The binder covers a largely hydrophobic surface on a bacterial luciferase-like domain-containing protein, made up of the N-terminal strand, the loop after it and a neighbouring helix. Every structure and outcome here comes from computed predictions of the interface, not from measurements of affinity.

Target sequence: MAERLGLAVIPGIGWCANEIQAIAREAEEAGFDAIFAAEVNNDVMATAQLMGAATRRIQVGTWIANIYVRHSYACAQSAALIADATDGRFVLGLGVSHPPVNKALGIDMGDAPNALRRYVTAVRSWLKGEGPATHLPQRPAVRPVPLYVAAVTFAHRRGRERARGWHHAVSVVG

The starting design is a 67-residue minibinder: DDDEFRDIELDLSFLPPDSGNIIAVPALRPPDEPETADTLVRITVRDADGNERTAEGPASQPPQIVL

Co-folded model of the target and the binder:
């Protein structure tokens, strides 16, 4: 089976909406199976929506959405809406981002692996419509939202990260 | 034959020059499939200055281009 390929983009100084949409169209026309954006100098959920709105077939997603810059509730609401609007083409990649980026934003990452685990659990719960208390009723997502988690391990995973400009390992969460 | 690259061309000349964007071409593997031989990828990008930039490598160590 032919291997599926994605186009992953890390914005430098940011993009305007037309550039985001043009990149997504170019990736689709070039035959990529997916386009992903990193959350650097942009709101990646908004970026993914713009990419999805500009395309017809390509998967669109985040690689990764930084768990520290939006509450899991907001993440799930956006993810569900993007998946609905794209008829199921959205893929949600979650992670803790890059320490220098978080430090520049004044974010204390704490116990990052556990924070990520709890965040993923919360997002899955929101997407199933299992949010807390009756004062925040939650509709289940109407389209599947595949979740990917960037596995950031310290010394034990170093053998897989030799000479990379791309530091995220992707795993499917179900 | 080691020349079986999957060639991809991408026109990004509409982006501002020197924007610092980085692009990469990762493999998208289903989680339930065993790892197989890497696909060799060669990507050529046309930038804002009309130059073509090329990077190549296995999809598991994805080629990258800085714009």

Initially, binder I8, L10, L12, F14, L15 and P16 run from target L5 and F32 along the helix bearing E19, I23 and E26. Binder R6 and R29 engage target E3. All substitutions below are in the binder.

L12V/R29M is predicted to be very harmful. Binder L12 rests against target I23 and R29 forms a salt bridge with target E3, but the variant cannot be placed reliably. Either shortening the leucine or removing the charge could be responsible.

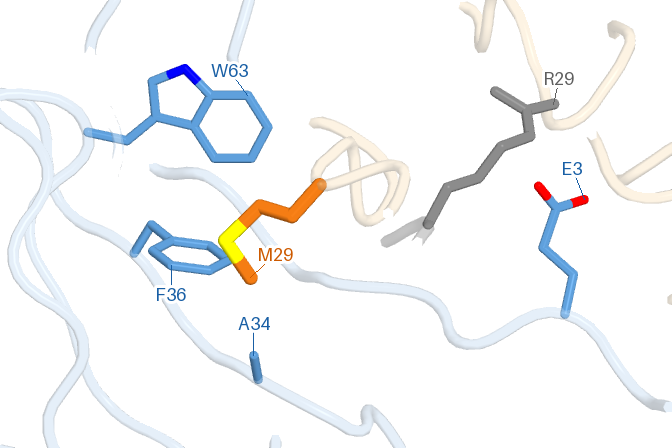
R29M near target E3, A34 and F36, with the variant overlaid on the earlier pose (old side chain gray, new orange, target residues blue). Each close-up shows one of several predicted models, with close polar atoms joined by dashes; a bond that most other predictions lack is treated as absent in the text.

L28D/A59K underperforms the starting design in silico by a wide margin. L28 hydrogen-bonds through its backbone to target R4 and leans on target F36; aspartate loses both, and its charge probably suits that aromatic surface poorly. K59 gains a salt bridge to target E3 and a hydrogen bond to the R4 backbone, while binder R29 loses its own bridge.

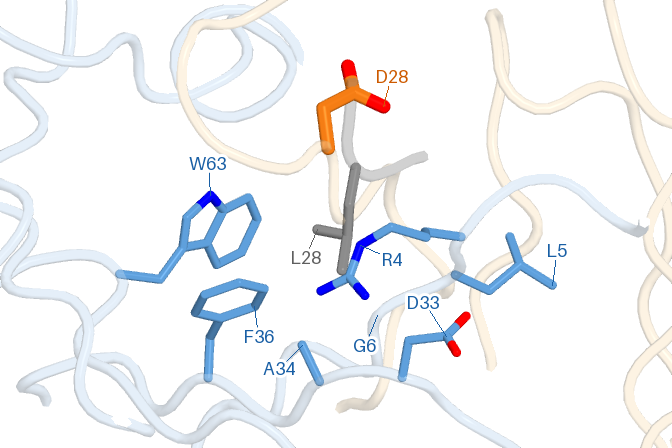
L28D with target R4, L5, G6 and F36.

F14Y/P16N gives a poorer predicted binder than the start. F14 spreads across target A22, I23 and E26, whereas tyrosine keeps only A22 as a packing partner and hydrogen-bonds to the helix backbone. N16 replaces proline's packing against target E19 with backbone hydrogen bonds to W15 and E19. These polar contacts may not repay the lost packing.

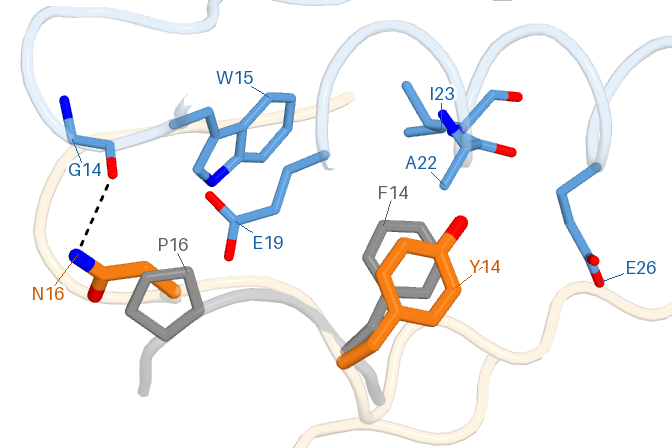
F14Y/P16N with target W15, E19, A22, I23 and E26.

I8Y/P62S is favored by the calculation and becomes the best design so far. Tyrosine keeps isoleucine's contacts with target L5, A30 and F32, and its broader ring also covers G31. Position 62 has no lasting target contact as either residue, so the ring is the likelier, though unproven, contributor.

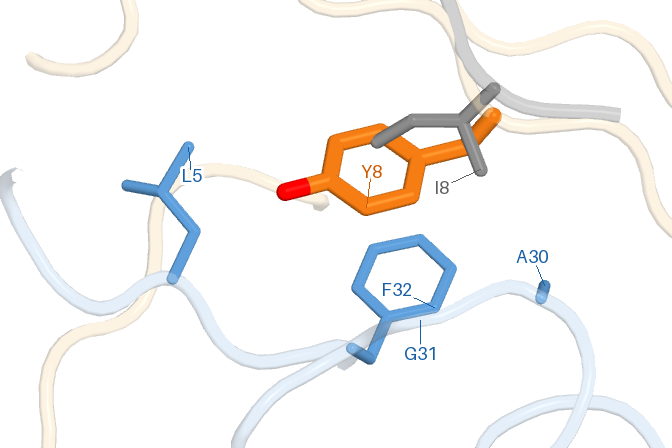
I8Y with target L5, A30, G31 and F32.

Added to that design, L15N/A24Q is predicted to bind more tightly, and both substitutions are kept. N15 trades leucine's packing against target W15, E19 and I23 for a hydrogen bond to W15. Where A24 only grazes the target, Q24 pairs its backbone with target A8 and touches I10. Binder N21 also gains hydrogen bonds to the backbone of target I13 and G14, suggesting that the whole segment settles closer.

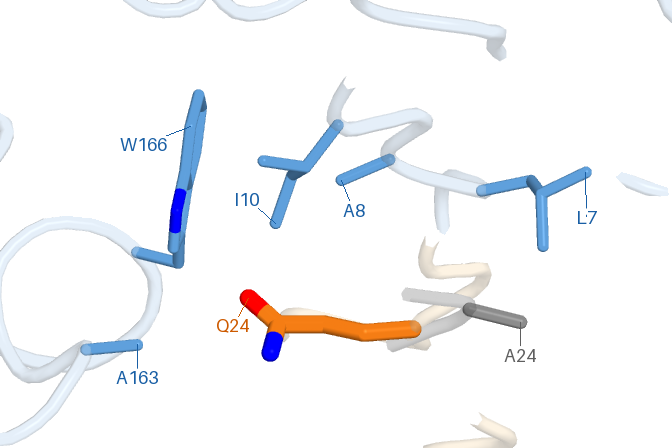
A24Q with target L7, A8 and I10.

P26I outperforms the best design so far in silico and takes its place. Proline touches target A8 and W63 but has no amide hydrogen to donate. Isoleucine forms a backbone hydrogen bond with target G6 and extends the packing to G6 and F36. Longer strand pairing and fuller hydrophobic coverage plausibly both contribute.

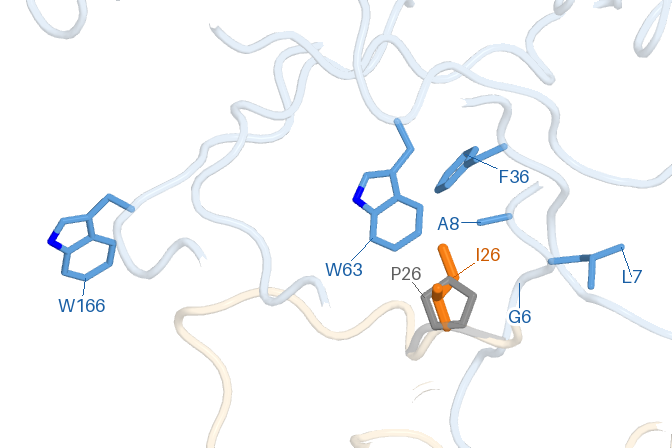
P26I with target G6, A8, F36 and W63.

Q24L/T39V is disfavored by the calculation. L24 retains the backbone bond to target A8 and lies against A8 and I10, but V39 loses threonine's hydrogen bonds to target E3. Elsewhere, binder N15 loses its bond to target W15, and binder F14 and P16 lose some packing. The lost hydroxyl is one possible cause, though the substitutions are not separated.

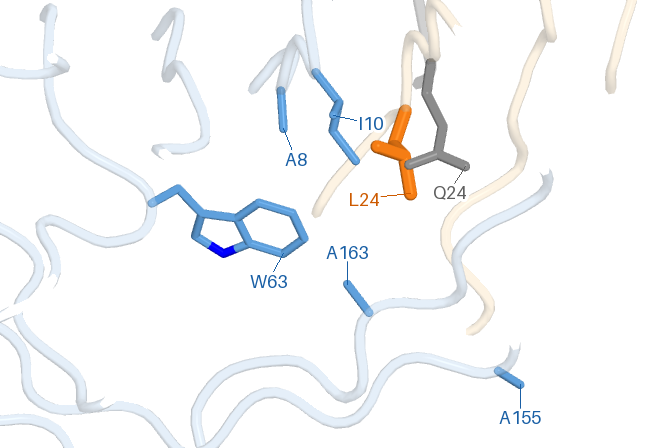
Q24L with target A8, I10 and W63.

With N21D/L28P, binding is predicted to be weaker. N21 hydrogen-bonds to the backbone of target G12, I13 and G14. Aspartate, whose side chain cannot donate hydrogen bonds, keeps only the G12 link and bonds to target W15, which binder N15 releases. P28 gives up backbone pairing with target R4 while touching F36 and W63.

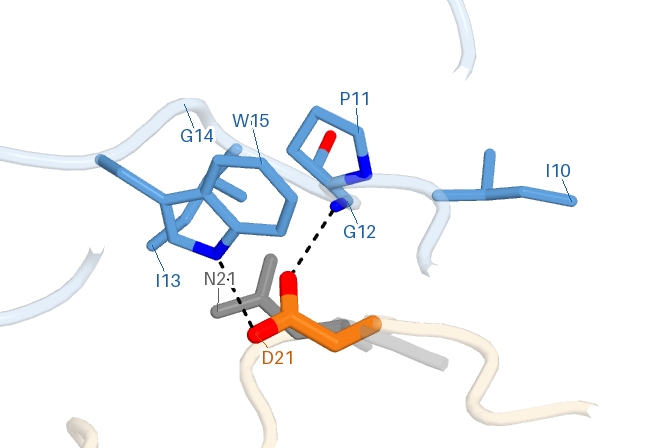
N21D with target G12, I13, G14 and W15.

I22V is predicted to be harmless but no improvement, so the P26I design stays. Both residues pair through the backbone with target I10 and rest against it, so isoleucine's extra carbon appears dispensable.

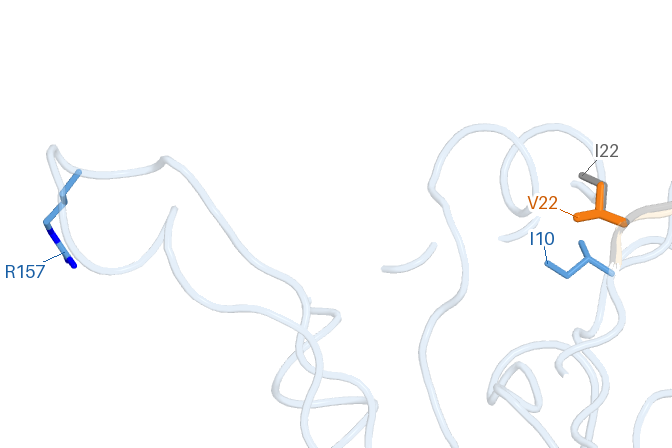
I22V with target I10 and R157.

A27R/D38K leaves predicted binding about the same and is not kept. Arginine makes a salt bridge to target E3, which alanine hardly reaches, and K38 removes a negative charge near that glutamate without making a stable contact. Binder T39 loses its backbone bond to E3, which may offset the better electrostatics.

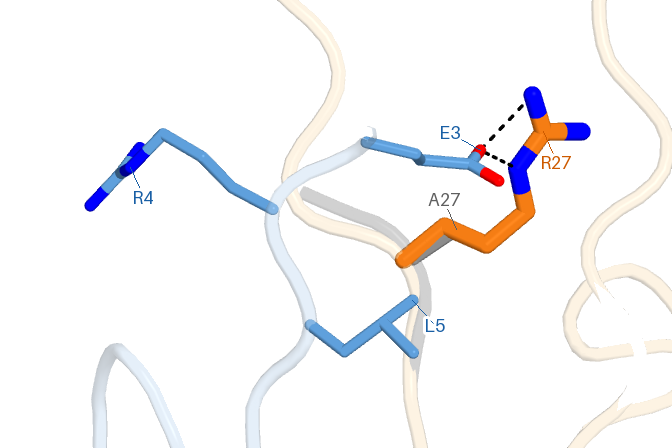
A27R with target E3, R4 and L5.

The calculation is similarly indifferent to D38R. The like-charge approach to target E3 disappears, but arginine finds no steady partner, and binder T39 again loses its backbone bond. Reversing this charge brings no evident net gain.

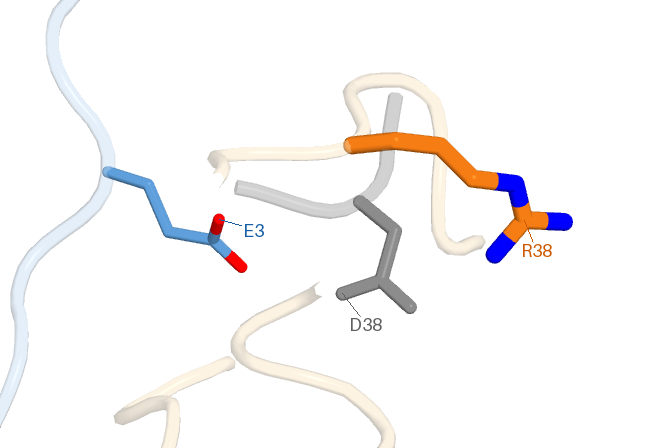
D38R with target E3.

V66L performs about as well in silico as the best design so far. Neither side chain stays in contact with the target, which fits the lack of effect.

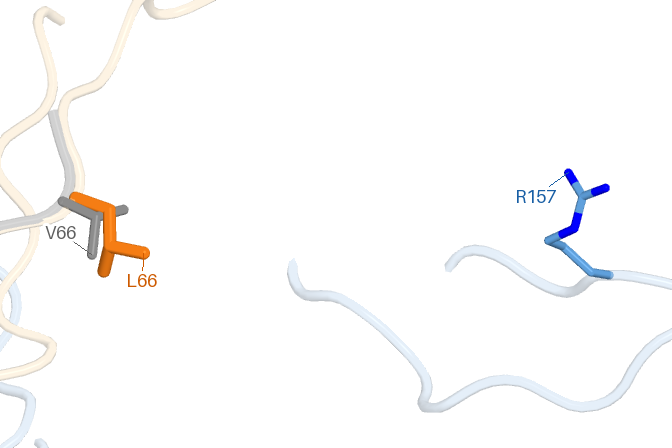
V66L with target R157.

I22L/Q24E is neither a better nor a poorer predicted binder. Both positions keep their backbone pairing, with target I10 and A8 respectively, and L22 still rests on I10. E24 adds a salt bridge to target R160, yet the pair gains nothing overall.

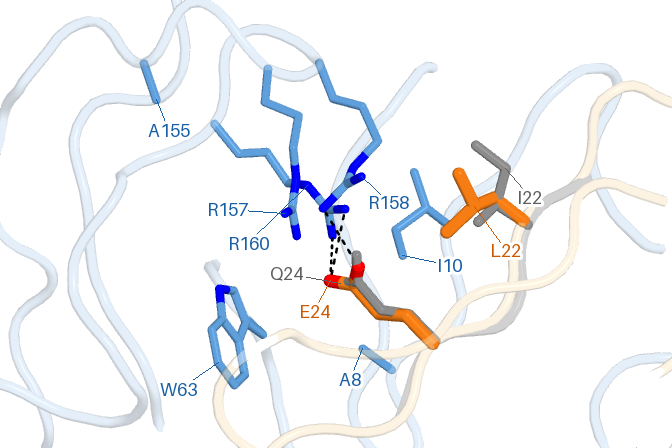
I22L/Q24E with target A8, I10 and R160.

Y8R/Q24H is predicted to bind much more weakly. Arginine still touches target G31 and F32 but abandons L5 and A30, and binder P16 loses contact with target E19. H24 preserves the backbone bond to target A8. Suspicion therefore falls mainly on replacing the ring with a flexible, charged chain on a hydrophobic patch.

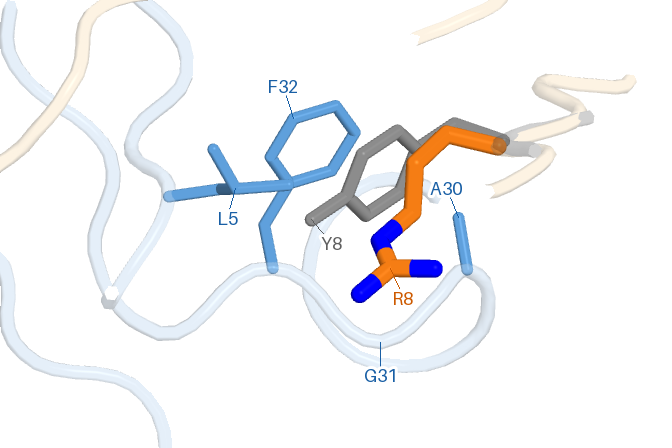
Y8R with target L5, A30, G31 and F32.

L28P alone is neutral in the calculation and is not kept. Proline loses the backbone bond to target R4 and the packing against R4, L5 and G6, retaining only F36. The contacts do not explain why this costs so little, but the result implicates N21D, alone or in combination, in the earlier N21D/L28P setback.

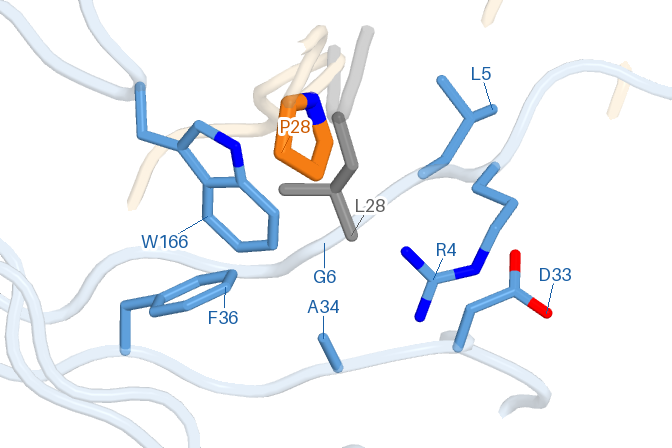
L28P with target R4, L5, G6 and F36.

The best design overall carries I8Y/L15N/A24Q/P26I/P62S. It is a far better predicted binder than the start, with a confidently modelled interface.

Final sequence: DDDEFRDYELDLSFNPPDSGNIIQVIALRPPDEPETADTLVRITVRDADGNERTAEGPASQSPQIVL

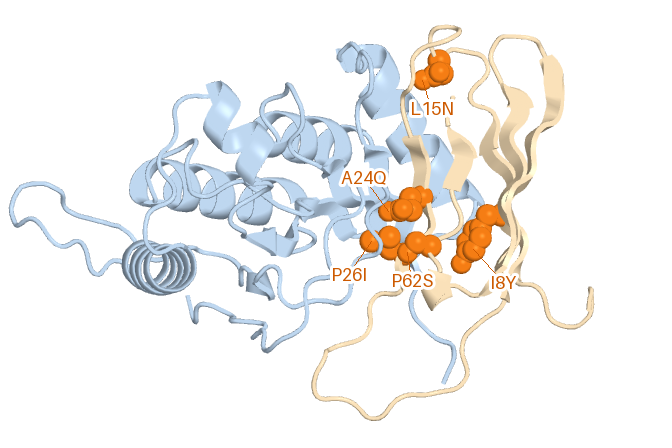
The final complex, with the target pale blue, the binder pale orange and side chains that differ from the start as orange spheres.

The predictions favor a binder that pairs with the target's first strand, with binder positions 22, 24 and 26 making backbone bonds to target I10, A8 and G6. The clearest single gain is isoleucine in place of proline at 26, covering target F36 and W63. Position 22 accepts isoleucine, valine or leucine, and 24 accepts glutamine or, alongside L22, glutamate.

On the flanks, the calculation favors tyrosine at binder position 8 over target L5, A30, G31 and F32, and phenylalanine at 14 with proline at 16 along the helix. Asparagines at 15 and 21 suit target W15 and the G12–G14 backbone. Binder L12, R29 and T39 are prudent to keep, though each is changed only as part of a pair.

Designs with a charge at position 8, 21 or 28 all fare worse in silico, again in paired substitutions, so those charges are best avoided. Extra salt bridges bring no net predicted gain in these designs, which points to backbone pairing and well-fitted hydrophobic side chains as what this surface rewards.